Engineer: The target is a Bacillota phage protein of the HK97 gp10 family, possibly just one domain: MAIRVNVKMNHAALGRLSNAQKQALEMTTEAVKSDVTLSGTIPKETGELERSAYVDISQISKGKTSIGFDTPYARKLYWHPEYDFRTDKNPNAQGKWMQTYVDGPKKNFAKNAFRKLYRKLTGGVVK

The starting design is an antibody Fv: VH: EVQLVESGGGLVQPDGSLRLSCAVSGYSVSDEGIWNWIRQTPGKGLEWVASVYSDGNTVYNPSVKGRITISRDGSKNTFYLQMNSLRAEDTAVYYCAKDGLVDHILVIDVWGQGTLVTVSS VL: DIQLTQSPSSLSASVGDRVTITCRASKSISSFSDSIFNWYQQKPGRAPKLLIYATLLENSGVPSRFSGSGSGTDFTLTISSLQPEDFATYYCQQRGPSGNTFGQGTKVEIK

Backbone model:
Amino acid sequence: MAIRVNVKMNHAALGRLSNAQKQALEMTTEAVKSDVTLSGTIPKETGELERSAYVDISQISKGKTSIGFDTPYARKLYWHPEYDFRTDKNPNAQGKWMQTYVDGPKKNFAKNAFRKLYRKLTGGVVK
Amino acid sequence: EVQLVESGGGLVQPDGSLRLSCAVSGYSVSDEGIWNWIRQTPGKGLEWVASVYSDGNTVYNPSVKGRITISRDGSKNTFYLQMNSLRAEDTAVYYCAKDGLVDHILVIDVWGQGTLVTVSS
Amino acid sequence: DIQLTQSPSSLSASVGDRVTITCRASKSISSFSDSIFNWYQQKPGRAPKLLIYATLLENSGVPSRFSGSGSGTDFTLTISSLQPEDFATYYCQQRGPSGNTFGQGTKVEIK
């Protein structure tokens, strides 16, 4: 069973993303995965080279990315550049370990990461 | 300031055993992080060996699986590499290293100074 | 598993030269979700030090003369104007679901 958390940029629905915006969104999604990985809250199964988490960029042109988890709990989490995660309404997803990013102590993690990474991508690279 | 210091290296006979220690200061080995052993040889360069996560979960390079065990001890703020059935190809400088977030991205951000393990016939 | 091959294995250059080190992956890395690609500097007798992470982002305190680029199978570390303190061995690394691997290193010597 896989857990999937979705990250979505609200403003993408209004127009096309720049390459820097797409890179920042993907890197932000990887940052959330990294932070969840460091926290040790995701149940891990056998498989030493595969973590239970993966990043899906198949809908990045629509401003949406997701984090998938191979665990018995699946919970979609939509990230918005306006500082929000949104919980997927999957009724059987009981993975409260992602709740900290939705409305808990880490609710601003993704938007802070996006701001920092986007600034680095546009200010440190485009010269 | 987070610091990592390896110890326990030395000369060992083939098929022997050795335990390396990594003393952690400035950070708790039980806090968020991934604790790694990485070894270095002139021929193969840097090679990741094993990791232990903050929740105690472990991951191994297939090349060492079954002979090597990574562990940690929060009460001593230390993590270890137990090496058994040692072979000549295990001769290397062994680094302990910590993954953390650099600008929110997971990367190895702290390295120890290394300890030499020599397996000689 | 993704193998990384660096070139050249060693090089010698003068202060002020532009130096380019290449790292080739055995499989394409088309996005950050496939792998996070990093560069390290290692001076003799010392541990590696992070220079570039996520292909192109400079670590804090790294001089602006260091830059990274690349996609697919080809990744590059560039030193725009070589300085005496840049004498070191440089390693690329990829990290992701397909493993954690390093290149064999490129030794840079200053003439």
């Amino acid at each position: 069973m896989a857990i999937r958390v979705n990250v979505k940029m609200n403003h993408a629905a209004l127009g096309r993303l720049s390459n820097a915006q797409k890179q920042a969104l993907e890197m932000t999604t990887e940052a959330v995965k990294s932070d969840v990985t460091l926290s040790g809250t995701i149940p891990k199964e056998t498989g030493e080279l595969e973590r239970s988490a993966y990043v899906d960029i198949s809908q990045i042109s629509k401003g949406k990315t997701s984090i998938g988890f191979d665990t018995p709990y699946a919970r979609k989490l939509y990230w918005h550049p306006e500082y929000d995660f949104r919980t997927d309404k999957n009724p059987n997803a009981q993975g409260k370990w992602m709740q900290t990013y939705v409305d808990g102590p880490k609710k601003n993690f993704a938007k802070n990461a996006f701001r920092k990474l986007y600034r680095k991508l546009t200010g440190g690279v485009v010269k | 300031e987070v610091q990592l210091v390896e110890s326990g290296g030395g000369l060992v006979q083939p098929d022997g055993s050795l335990r390396l220690s990594c003393a952690v200061s400035g950070y708790s080995v039980s806090d968020e992080g991934i604790w790694n052993w990485i070894r270095q040889t002139p021929g193969k360069g840097l090679e990741w060996v094993a990791s232990v996560y903050s929740d105690g979960n472990t991951v191994y390079n297939p090349s060492v699986k079954g002979r090597i065990t990574i562990s940690r001890d929060g009460s001593k703020n230390t993590f270890y590499l137990q090496m058994n059935s040692l072979r000549a190809e295990d001769t290397a400088v062994y680094y302990c290293a910590k993954d953390g977030l650099v600008d929110h991205i997971l990367v190895i951000d702290v390295w120890g100074q290394g300890t030499l393990v020599t397996v000689s016939s | 598993d993704i193998q990384l091959t660096q070139s050249p294995s060693s090089l010698s250059a003068s202060v002020g030269d532009r130096v380019t080190i290449t790292c080739r992956a055995s499989k394409s890395i088309s996005s950050f979700s496939d792998s996070i690609f990093n560069w390290y500097q290692q001076k003799p007798g010392r541990a590696p030090k992070l220079l570039i992470y996520a292909t192109l982002l400079e670590n804090s305190g790294v001089p602006s003369r260091f830059s990274g680029s690349g996609s697919g199978t080809d990744f590059t570390l560039t030193i725009s104007s070589l300085q005496p303190e840049d004498f070191a061995t440089y390693y690329c690394q990829q990290r992701g679901p397909s493993g954690n691997t390093f290149g064999q290193g490129t030794k840079v010597e200053i003439k």

How does it sit?

Analyst: Every structure and outcome here is computed rather than measured. Numbering is sequential along each chain; binder residues carry VH or VL, and the rest are the target's. VH CDR-H3 lies against helical residues from Met27 to Leu38 and Phe109 to Lys120. CDR-H2 reaches Gly40, Lys44 and Arg51, while VL meets Glu26, Met27 and Lys120.

Engineer: Start with VH Asp55Thr and VH Val59Tyr. The aspartate touches Gly40; the valine has no steady partner. Are they worth keeping?

Analyst: Yes, predicted binding improves, making this the best design so far. VH Thr55 hydrogen-bonds to Lys44 and Glu50. VH Tyr59 bonds to Glu50 and the Gly47 backbone and rests against Arg51. Trading an acid for hydroxyls near Glu50 plausibly helps.

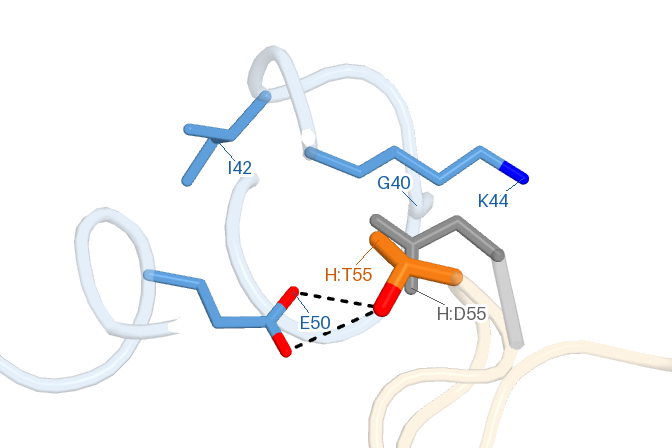
VH Asp55Thr beside Gly40, Lys44 and Glu50, with the old side chain gray, the new one orange and target residues blue. Each close-up shows one of several predicted models, with close polar atoms joined by dashes; the text goes by what most predictions agree on, which may be fewer bonds.

Engineer: How do VH Gly100Phe, VH Asp103Tyr and VL Leu57Gln stack up? The glycine grazes Leu38, the aspartate pairs with Lys116 and Lys120, and the leucine contacts Met27 and Lys120.

Analyst: Far behind in predicted binding, with no reliable pose. Giving up the salt bridges is one possible cause.

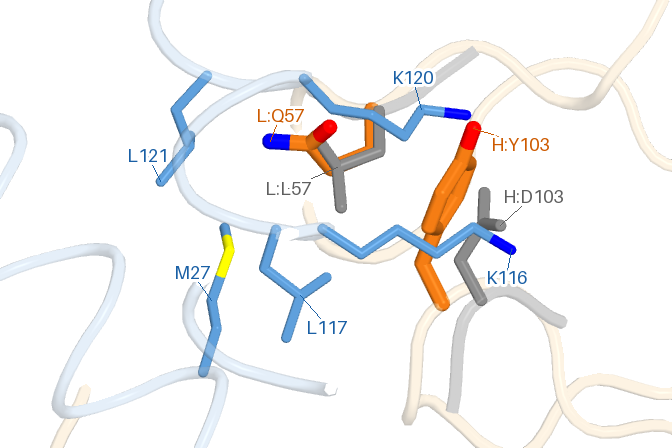
VH Asp103Tyr and VL Leu57Gln, overlaid on the earlier pose, near Met27, Lys116 and Lys120.

Engineer: Is binding preserved with VH Tyr53Ser, VH Ile105Thr, VH Leu106Phe and VL Leu57Phe? The old residues touch, respectively, Thr37 and Glu50; Glu30 and Ala31; Ser34 and Leu38; and Met27 and Lys120.

Analyst: No, predicted binding falls sharply, and the placement is uncertain. Reshaping so much packing at once may spoil the fit, but no single replacement can be blamed.

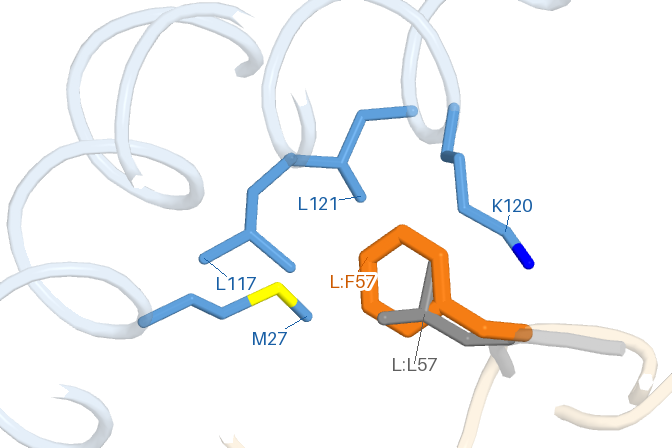
VL Leu57Phe, overlaid on the earlier pose, near Met27, Lys120 and Leu121.

Engineer: Would ordering VH Gly100Asp with VH Leu106Pro give me a better binder? The glycine skims Leu38; the leucine touches Leu38 and makes a backbone hydrogen bond to Ser34.

Analyst: No, a worse one is predicted. VH Asp100 finds no steady partner, and VH Pro106 only leans on Ser34. Proline lacks a backbone NH and leucine's reach, which may explain the missing contacts.

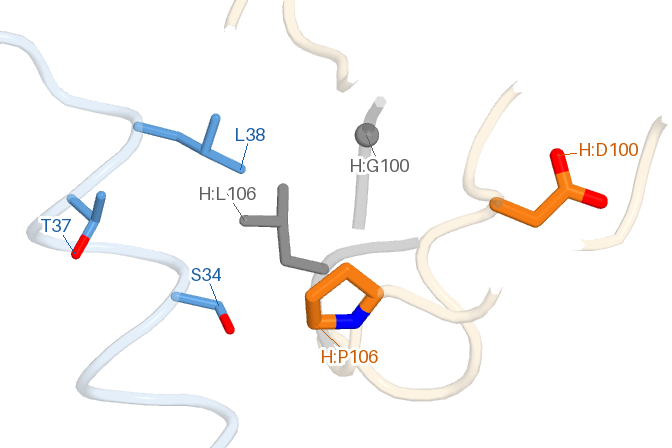
VH Leu106Pro and VH Gly100Asp beside Ser34, Thr37 and Leu38.

Engineer: Consider VH Thr55Arg, VH Tyr59Phe, VH Leu101Phe and VH Asp103Glu. The first two sites bond to Glu50, the leucine contacts Ser34, Asp35 and Leu38, and the aspartate pairs with both lysines. Would you expect a looser hold?

Analyst: Yes, much looser in the prediction. VH Arg55 touches Gly40 and Pro91, VH Phe59 loses steady contact, and VH Glu103 forms neither salt bridge despite its charge. VH Phe101 keeps leucine's partners, so the lost polar contacts look likelier causes.

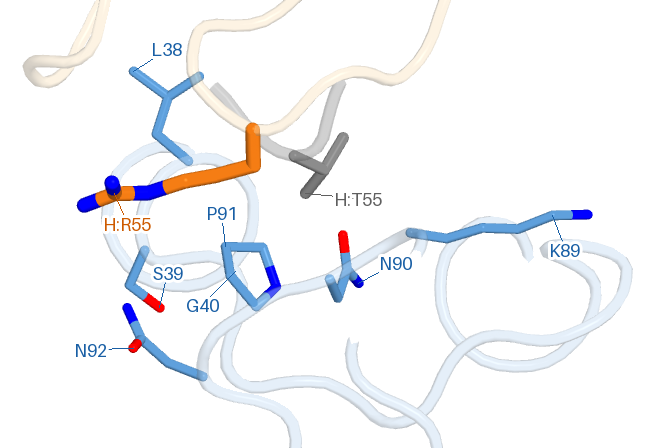
VH Thr55Arg near Gly40 and Pro91, with the old binder overlaid on the new pose.

Engineer: Would VL Tyr53Phe, VL Glu58Asn and VL Gly99Ser be worth adopting? The tyrosine and the glutamate's backbone hydrogen-bond to Lys120; the glycine has no regular contact.

Analyst: No, computed binding declines steeply, and no dependable pose emerges. Removing a hydroxyl and a negative charge beside Lys120 could be responsible.

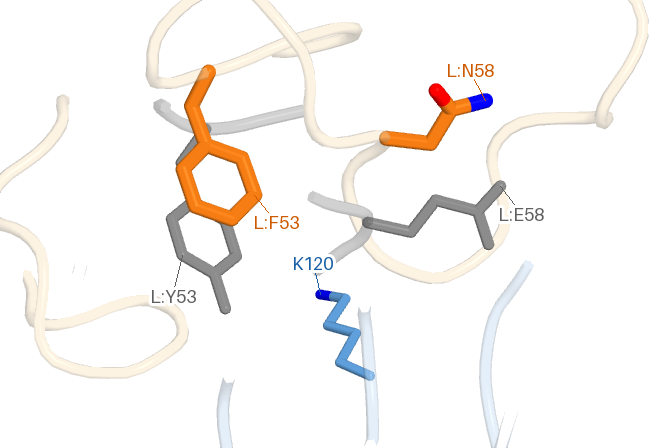
VL Glu58Asn and VL Tyr53Phe beside Lys120.

Engineer: Where do VH Gly33Ala, VH Tyr59Asp and VL Ser33Asn stand? The glycine brushes Leu38, the tyrosine spans Gly47, Glu50 and Arg51, and the serine bonds to Glu26 and touches Val55.

Analyst: Roughly level in predicted binding, so they are left out. The pose shifts: VH Asp59 forms a salt bridge with Arg51, VL Asn33 bonds to Glu30, and VH Ala33 still brushes Leu38. The new bonds may offset those lost.

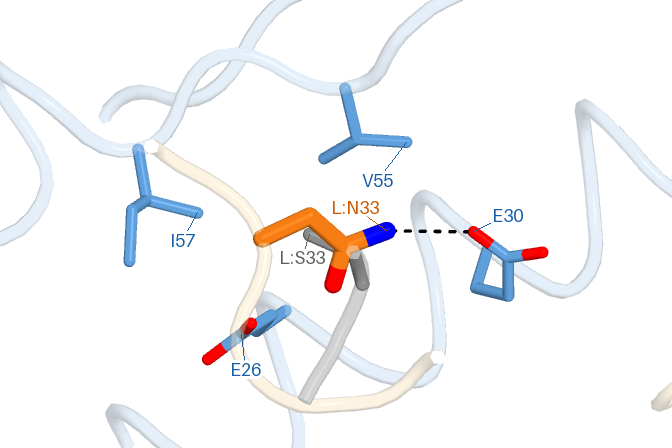
VL Ser33Asn among Glu26, Glu30 and Val55.

Engineer: Does binding survive VH Thr55Ser, VH Tyr59Asn, VL Ser33Gly and VL Pro97Ser? The threonine and tyrosine bond to Glu50, the serine bonds to Glu26, and the proline grazes Arg51.

Analyst: The prediction is reduced binding. VH Ser55 keeps its hydrogen bonds but loses its packing, VH Asn59 touches only Arg51, and VL Gly33 lets go of Glu26. VL Ser97 makes only glancing contact. The smaller side chains probably leave the interface underfilled.

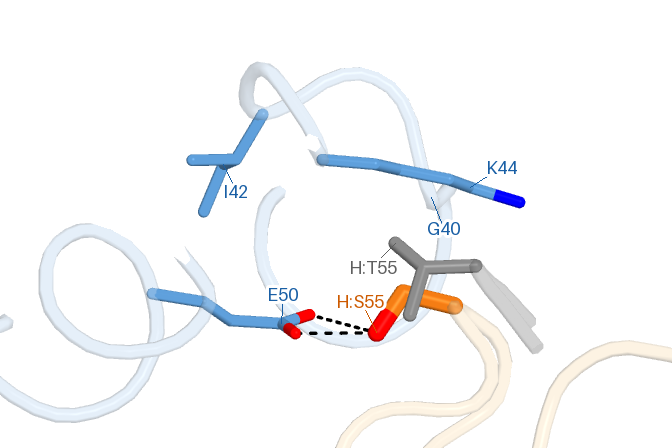
VH Thr55Ser beside Gly40, Lys44 and Glu50.

Engineer: Would VH Thr55Asp with VH Tyr59Leu buy me a better binder? Both current residues bond to Glu50, and they also meet Lys44 and Arg51, respectively.

Analyst: No, it is predicted to be worse. VH Asp55 touches Lys44 but brings its charge close to Glu50, while VH Leu59 retains only Arg51. Repulsion and lost hydrogen bonds probably combine.

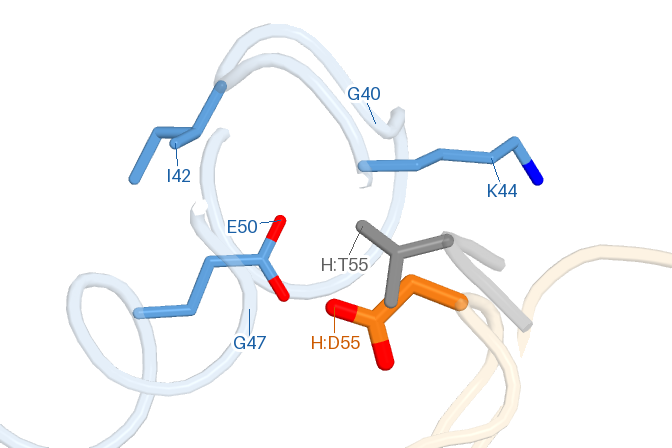
VH Thr55Asp near Lys44, Gly47 and Glu50.

Engineer: Should VH His104Phe, VL Ile36Asn and VL Leu57Phe loosen the hold? The histidine contacts Ala31, Phe109 and Ala113, the isoleucine Glu30, and the leucine Met27 and Lys120.

Analyst: No, the modelled hold tightens, and this becomes the best design so far. VH Phe104 lies against Phe109, Asn112, Ala113 and Lys116. VL Phe57 adds Leu121, while VL Asn36 hardly reaches Glu30. Aromatic rings plausibly suit these largely nonpolar helix surfaces. VL Leu57Phe is evidently tolerable in this company.

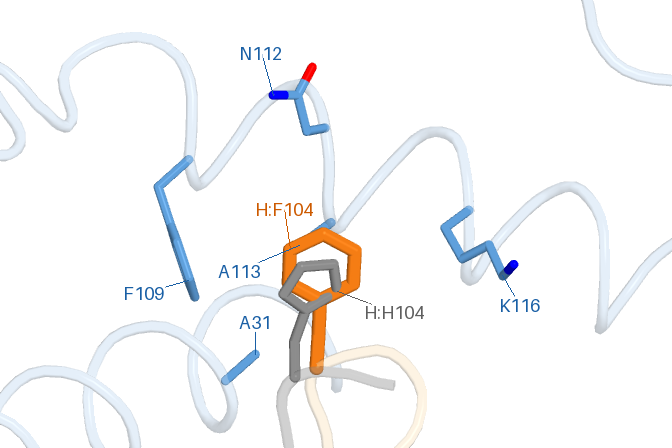
VH His104Phe against Phe109, Asn112, Ala113 and Lys116.

Engineer: Are VH Tyr59Ala, VH Phe104Trp and VH Leu106Asn worth keeping? The tyrosine engages Glu50 and Arg51, the phenylalanine the Phe109 patch, and the leucine Ser34 and Leu38.

Analyst: No, predicted binding drops heavily and the pose moves. VH Ala59 has no lasting contact, VH Trp104 loses Lys116, and VH Asn106 keeps only Leu38. Poorer packing across these sites is a likely reason.

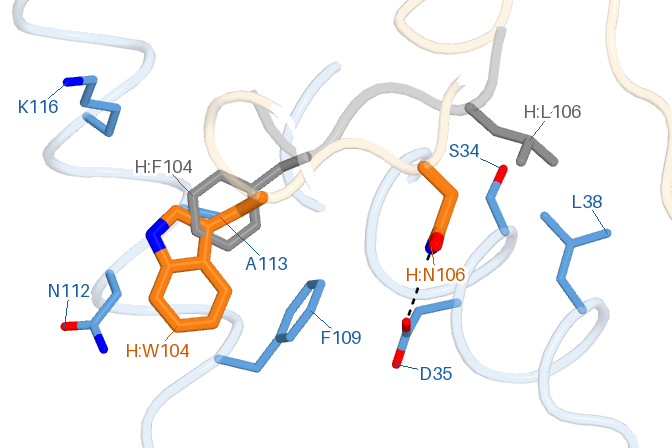
VH Phe104Trp and VH Leu106Asn near Ser34, Leu38, Phe109 and Lys116.

Engineer: How do VH Gly33Asn and VH Asn57Ile compare? The glycine skims Leu38; the asparagine touches Lys44 and bonds to Glu50.

Analyst: About level in the prediction, so neither is kept. VH Asn33 still only skims Leu38, and VH Ile57 rests on Glu50. That hydrogen bond seems dispensable here.

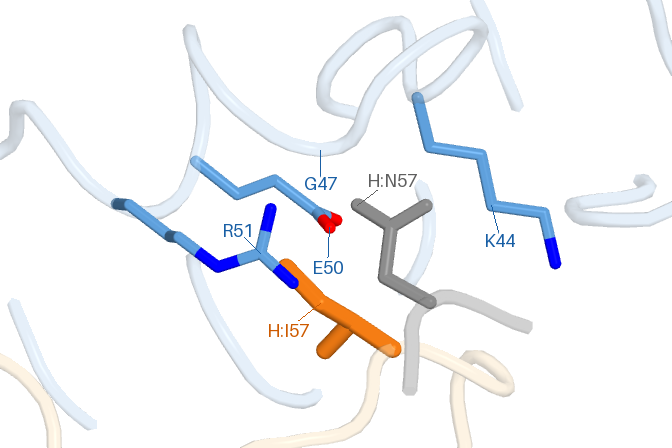
VH Asn57Ile near Lys44, Glu50 and Arg51.

Engineer: Is binding maintained with VL Phe32Ile and VL Asp34Gly? The old residues lightly touch Glu30 and Gln23, respectively.

Analyst: Yes, predicted binding is essentially preserved, and the design stays as it is. VL Ile32 contacts Ile57 and makes a backbone bond to Glu26, while VL Gly34 has no steady partner. The added contacts don't explain the flat result.

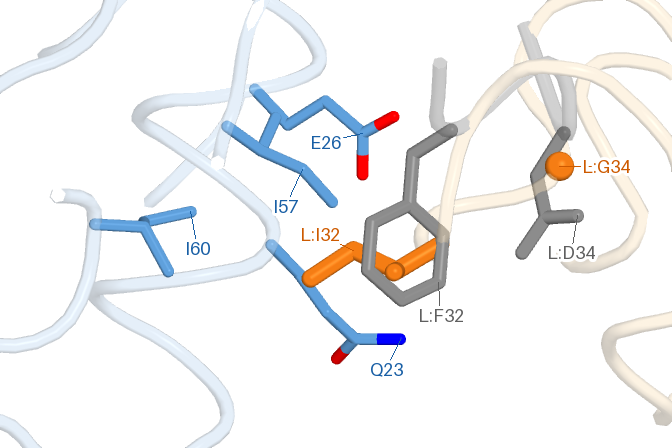
VL Phe32Ile and VL Asp34Gly near Gln23, Glu26 and Ile57.

Engineer: Would I get a better binder from VH Gly33Ser, VH Leu101Tyr and VL Pro97Ser? The glycine grazes Leu38, the leucine rests on it, and the proline has a backbone bond to Arg51.

Analyst: No, an equivalent one is expected, so nothing carries forward. VH Tyr101 trades Leu38 for a hydrogen bond to Asp35, VH Ser33 remains marginal, and VL Ser97 loses Arg51. Gains and losses may cancel.

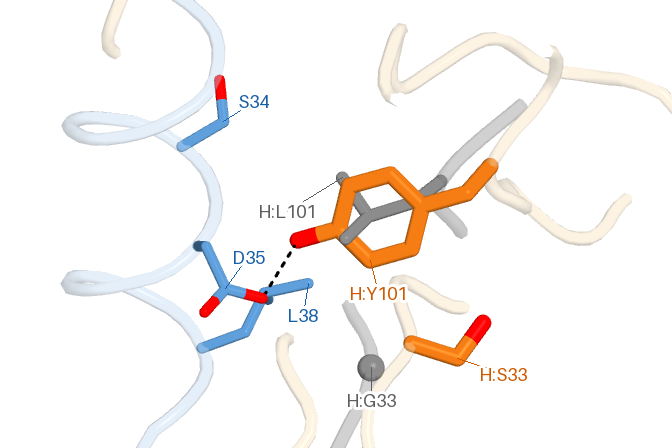
VH Leu101Tyr and VH Gly33Ser beside Ser34, Asp35 and Leu38.

Engineer: Do you expect VH Asn57Leu and VH Leu106Glu to loosen the hold? The asparagine meets Lys44 and Glu50, the leucine Ser34 and Leu38.

Analyst: Yes, it loosens in the model. VH Leu57 lies on Gly47, Glu50 and Arg51; VH Glu106 bonds to Ser34 but abandons Leu38. Since isoleucine was tolerated at VH position 57, I suspect the charge introduced near Leu38.

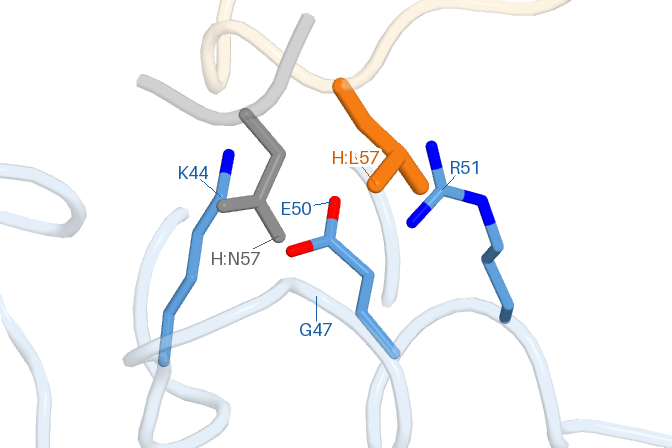
VH Asn57Leu beside Gly47, Glu50 and Arg51.

Engineer: Are VH Thr55Tyr and VL Ser35Tyr worth adopting? The threonine touches Gly40 and Asn90 and bonds to Lys44 and Glu50; the serine touches Glu30.

Analyst: Not especially; predicted binding barely changes, and they are set aside. VH Tyr55 moves onto Leu38, Ser39, Gly40 and Pro91. VL Tyr35 bonds to Gln23 and covers Glu26 and Met27. Broader packing may compensate for the threonine's hydrogen bonds.

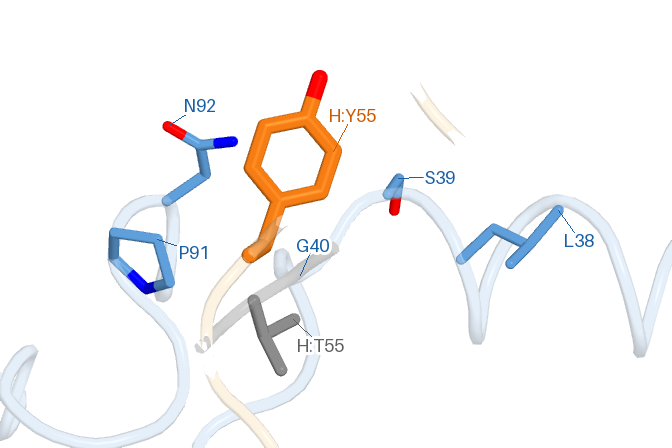
VH Thr55Tyr near Leu38, Gly40 and Pro91, with the old binder overlaid on the new pose.

Engineer: How do VH Tyr59Trp, VH Leu101Phe, VL Ser30Gly and VL Asp34Ser stack up? The tyrosine engages Glu50 and Arg51, the leucine touches Leu38, the serine has no steady partner, and the aspartate brushes Gln23.

Analyst: Ahead in predicted binding, so all are kept. VH Trp59 rests on Arg51 without the Glu50 bond, and VH Phe101 covers Ser34, Asp35 and Leu38. VL Gly30 and VL Ser34 contribute little directly, but VL Ser31 gains Glu26 and Ile57, and VL Phe32 gains Lys22. Larger rings and a resettled CDR-L1 may both help, although VH Leu101Phe also appeared in a much poorer variant.

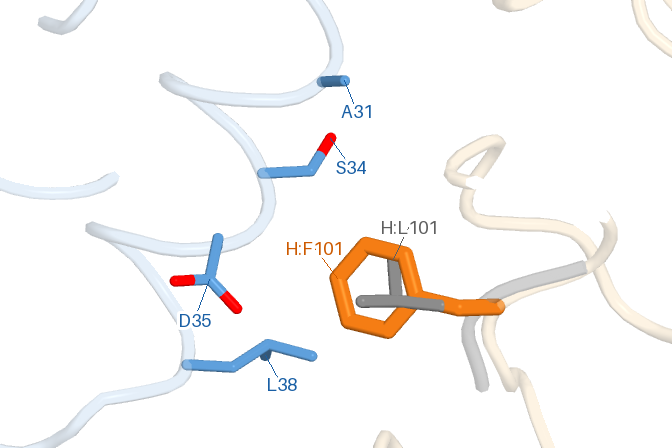
VH Leu101Phe beside Ser34, Asp35 and Leu38.

Engineer: Which design is best overall?

Analyst: That last one: VH: EVQLVESGGGLVQPDGSLRLSCAVSGYSVSDEGIWNWIRQTPGKGLEWVASVYSTGNTWYNPSVKGRITISRDGSKNTFYLQMNSLRAEDTAVYYCAKDGFVDFILVIDVWGQGTLVTVSS VL: DIQLTQSPSSLSASVGDRVTITCRASKSIGSFSSSNFNWYQQKPGRAPKLLIYATLFENSGVPSRFSGSGSGTDFTLTISSLQPEDFATYYCQQRGPSGNTFGQGTKVEIK

It carries VH Asp55Thr, VH Val59Trp, VH Leu101Phe and VH His104Phe, plus VL Ser30Gly, VL Asp34Ser, VL Ile36Asn and VL Leu57Phe. Predicted binding is far better than at the start, with moderate confidence in the interface.

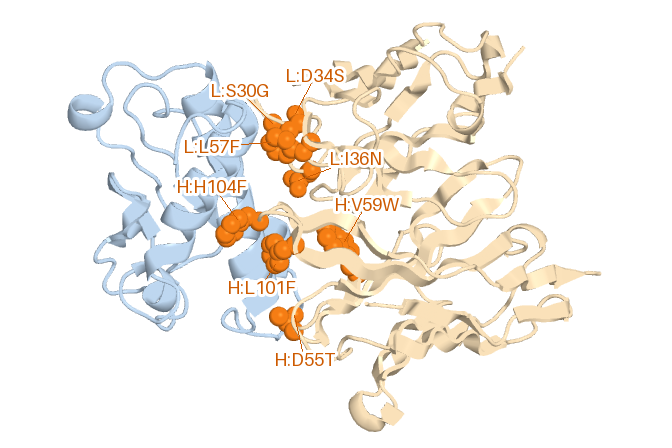
The final complex, target pale blue and binder pale orange, with side chains that differ from the start as orange spheres.

Engineer: What does this target want from a binder?

Analyst: Replacements came in groups, so individual preferences are inferences. The predictions favor nonpolar packing on the helices: VH Phe101 and VH Leu106 around Leu38, VH Phe104 at Phe109, and VL Phe57 at Met27 and Leu121. They favor VH Asp103 pairing with Lys116 and Lys120, and the VL Tyr53 hydroxyl at Lys120. Near Lys44, Glu50 and Arg51, they favor threonine at VH position 55 and tyrosine or tryptophan at VH position 59, though alternatives sometimes held level. CDR-L1 bonds to Glu26 and tolerates some variety.

They argue against an acid at VH position 55, beside Glu50, and against disturbing the partners of Lys120 that supply charge or a hydroxyl. Every variant that replaced VH Leu106 also had poorer predicted binding.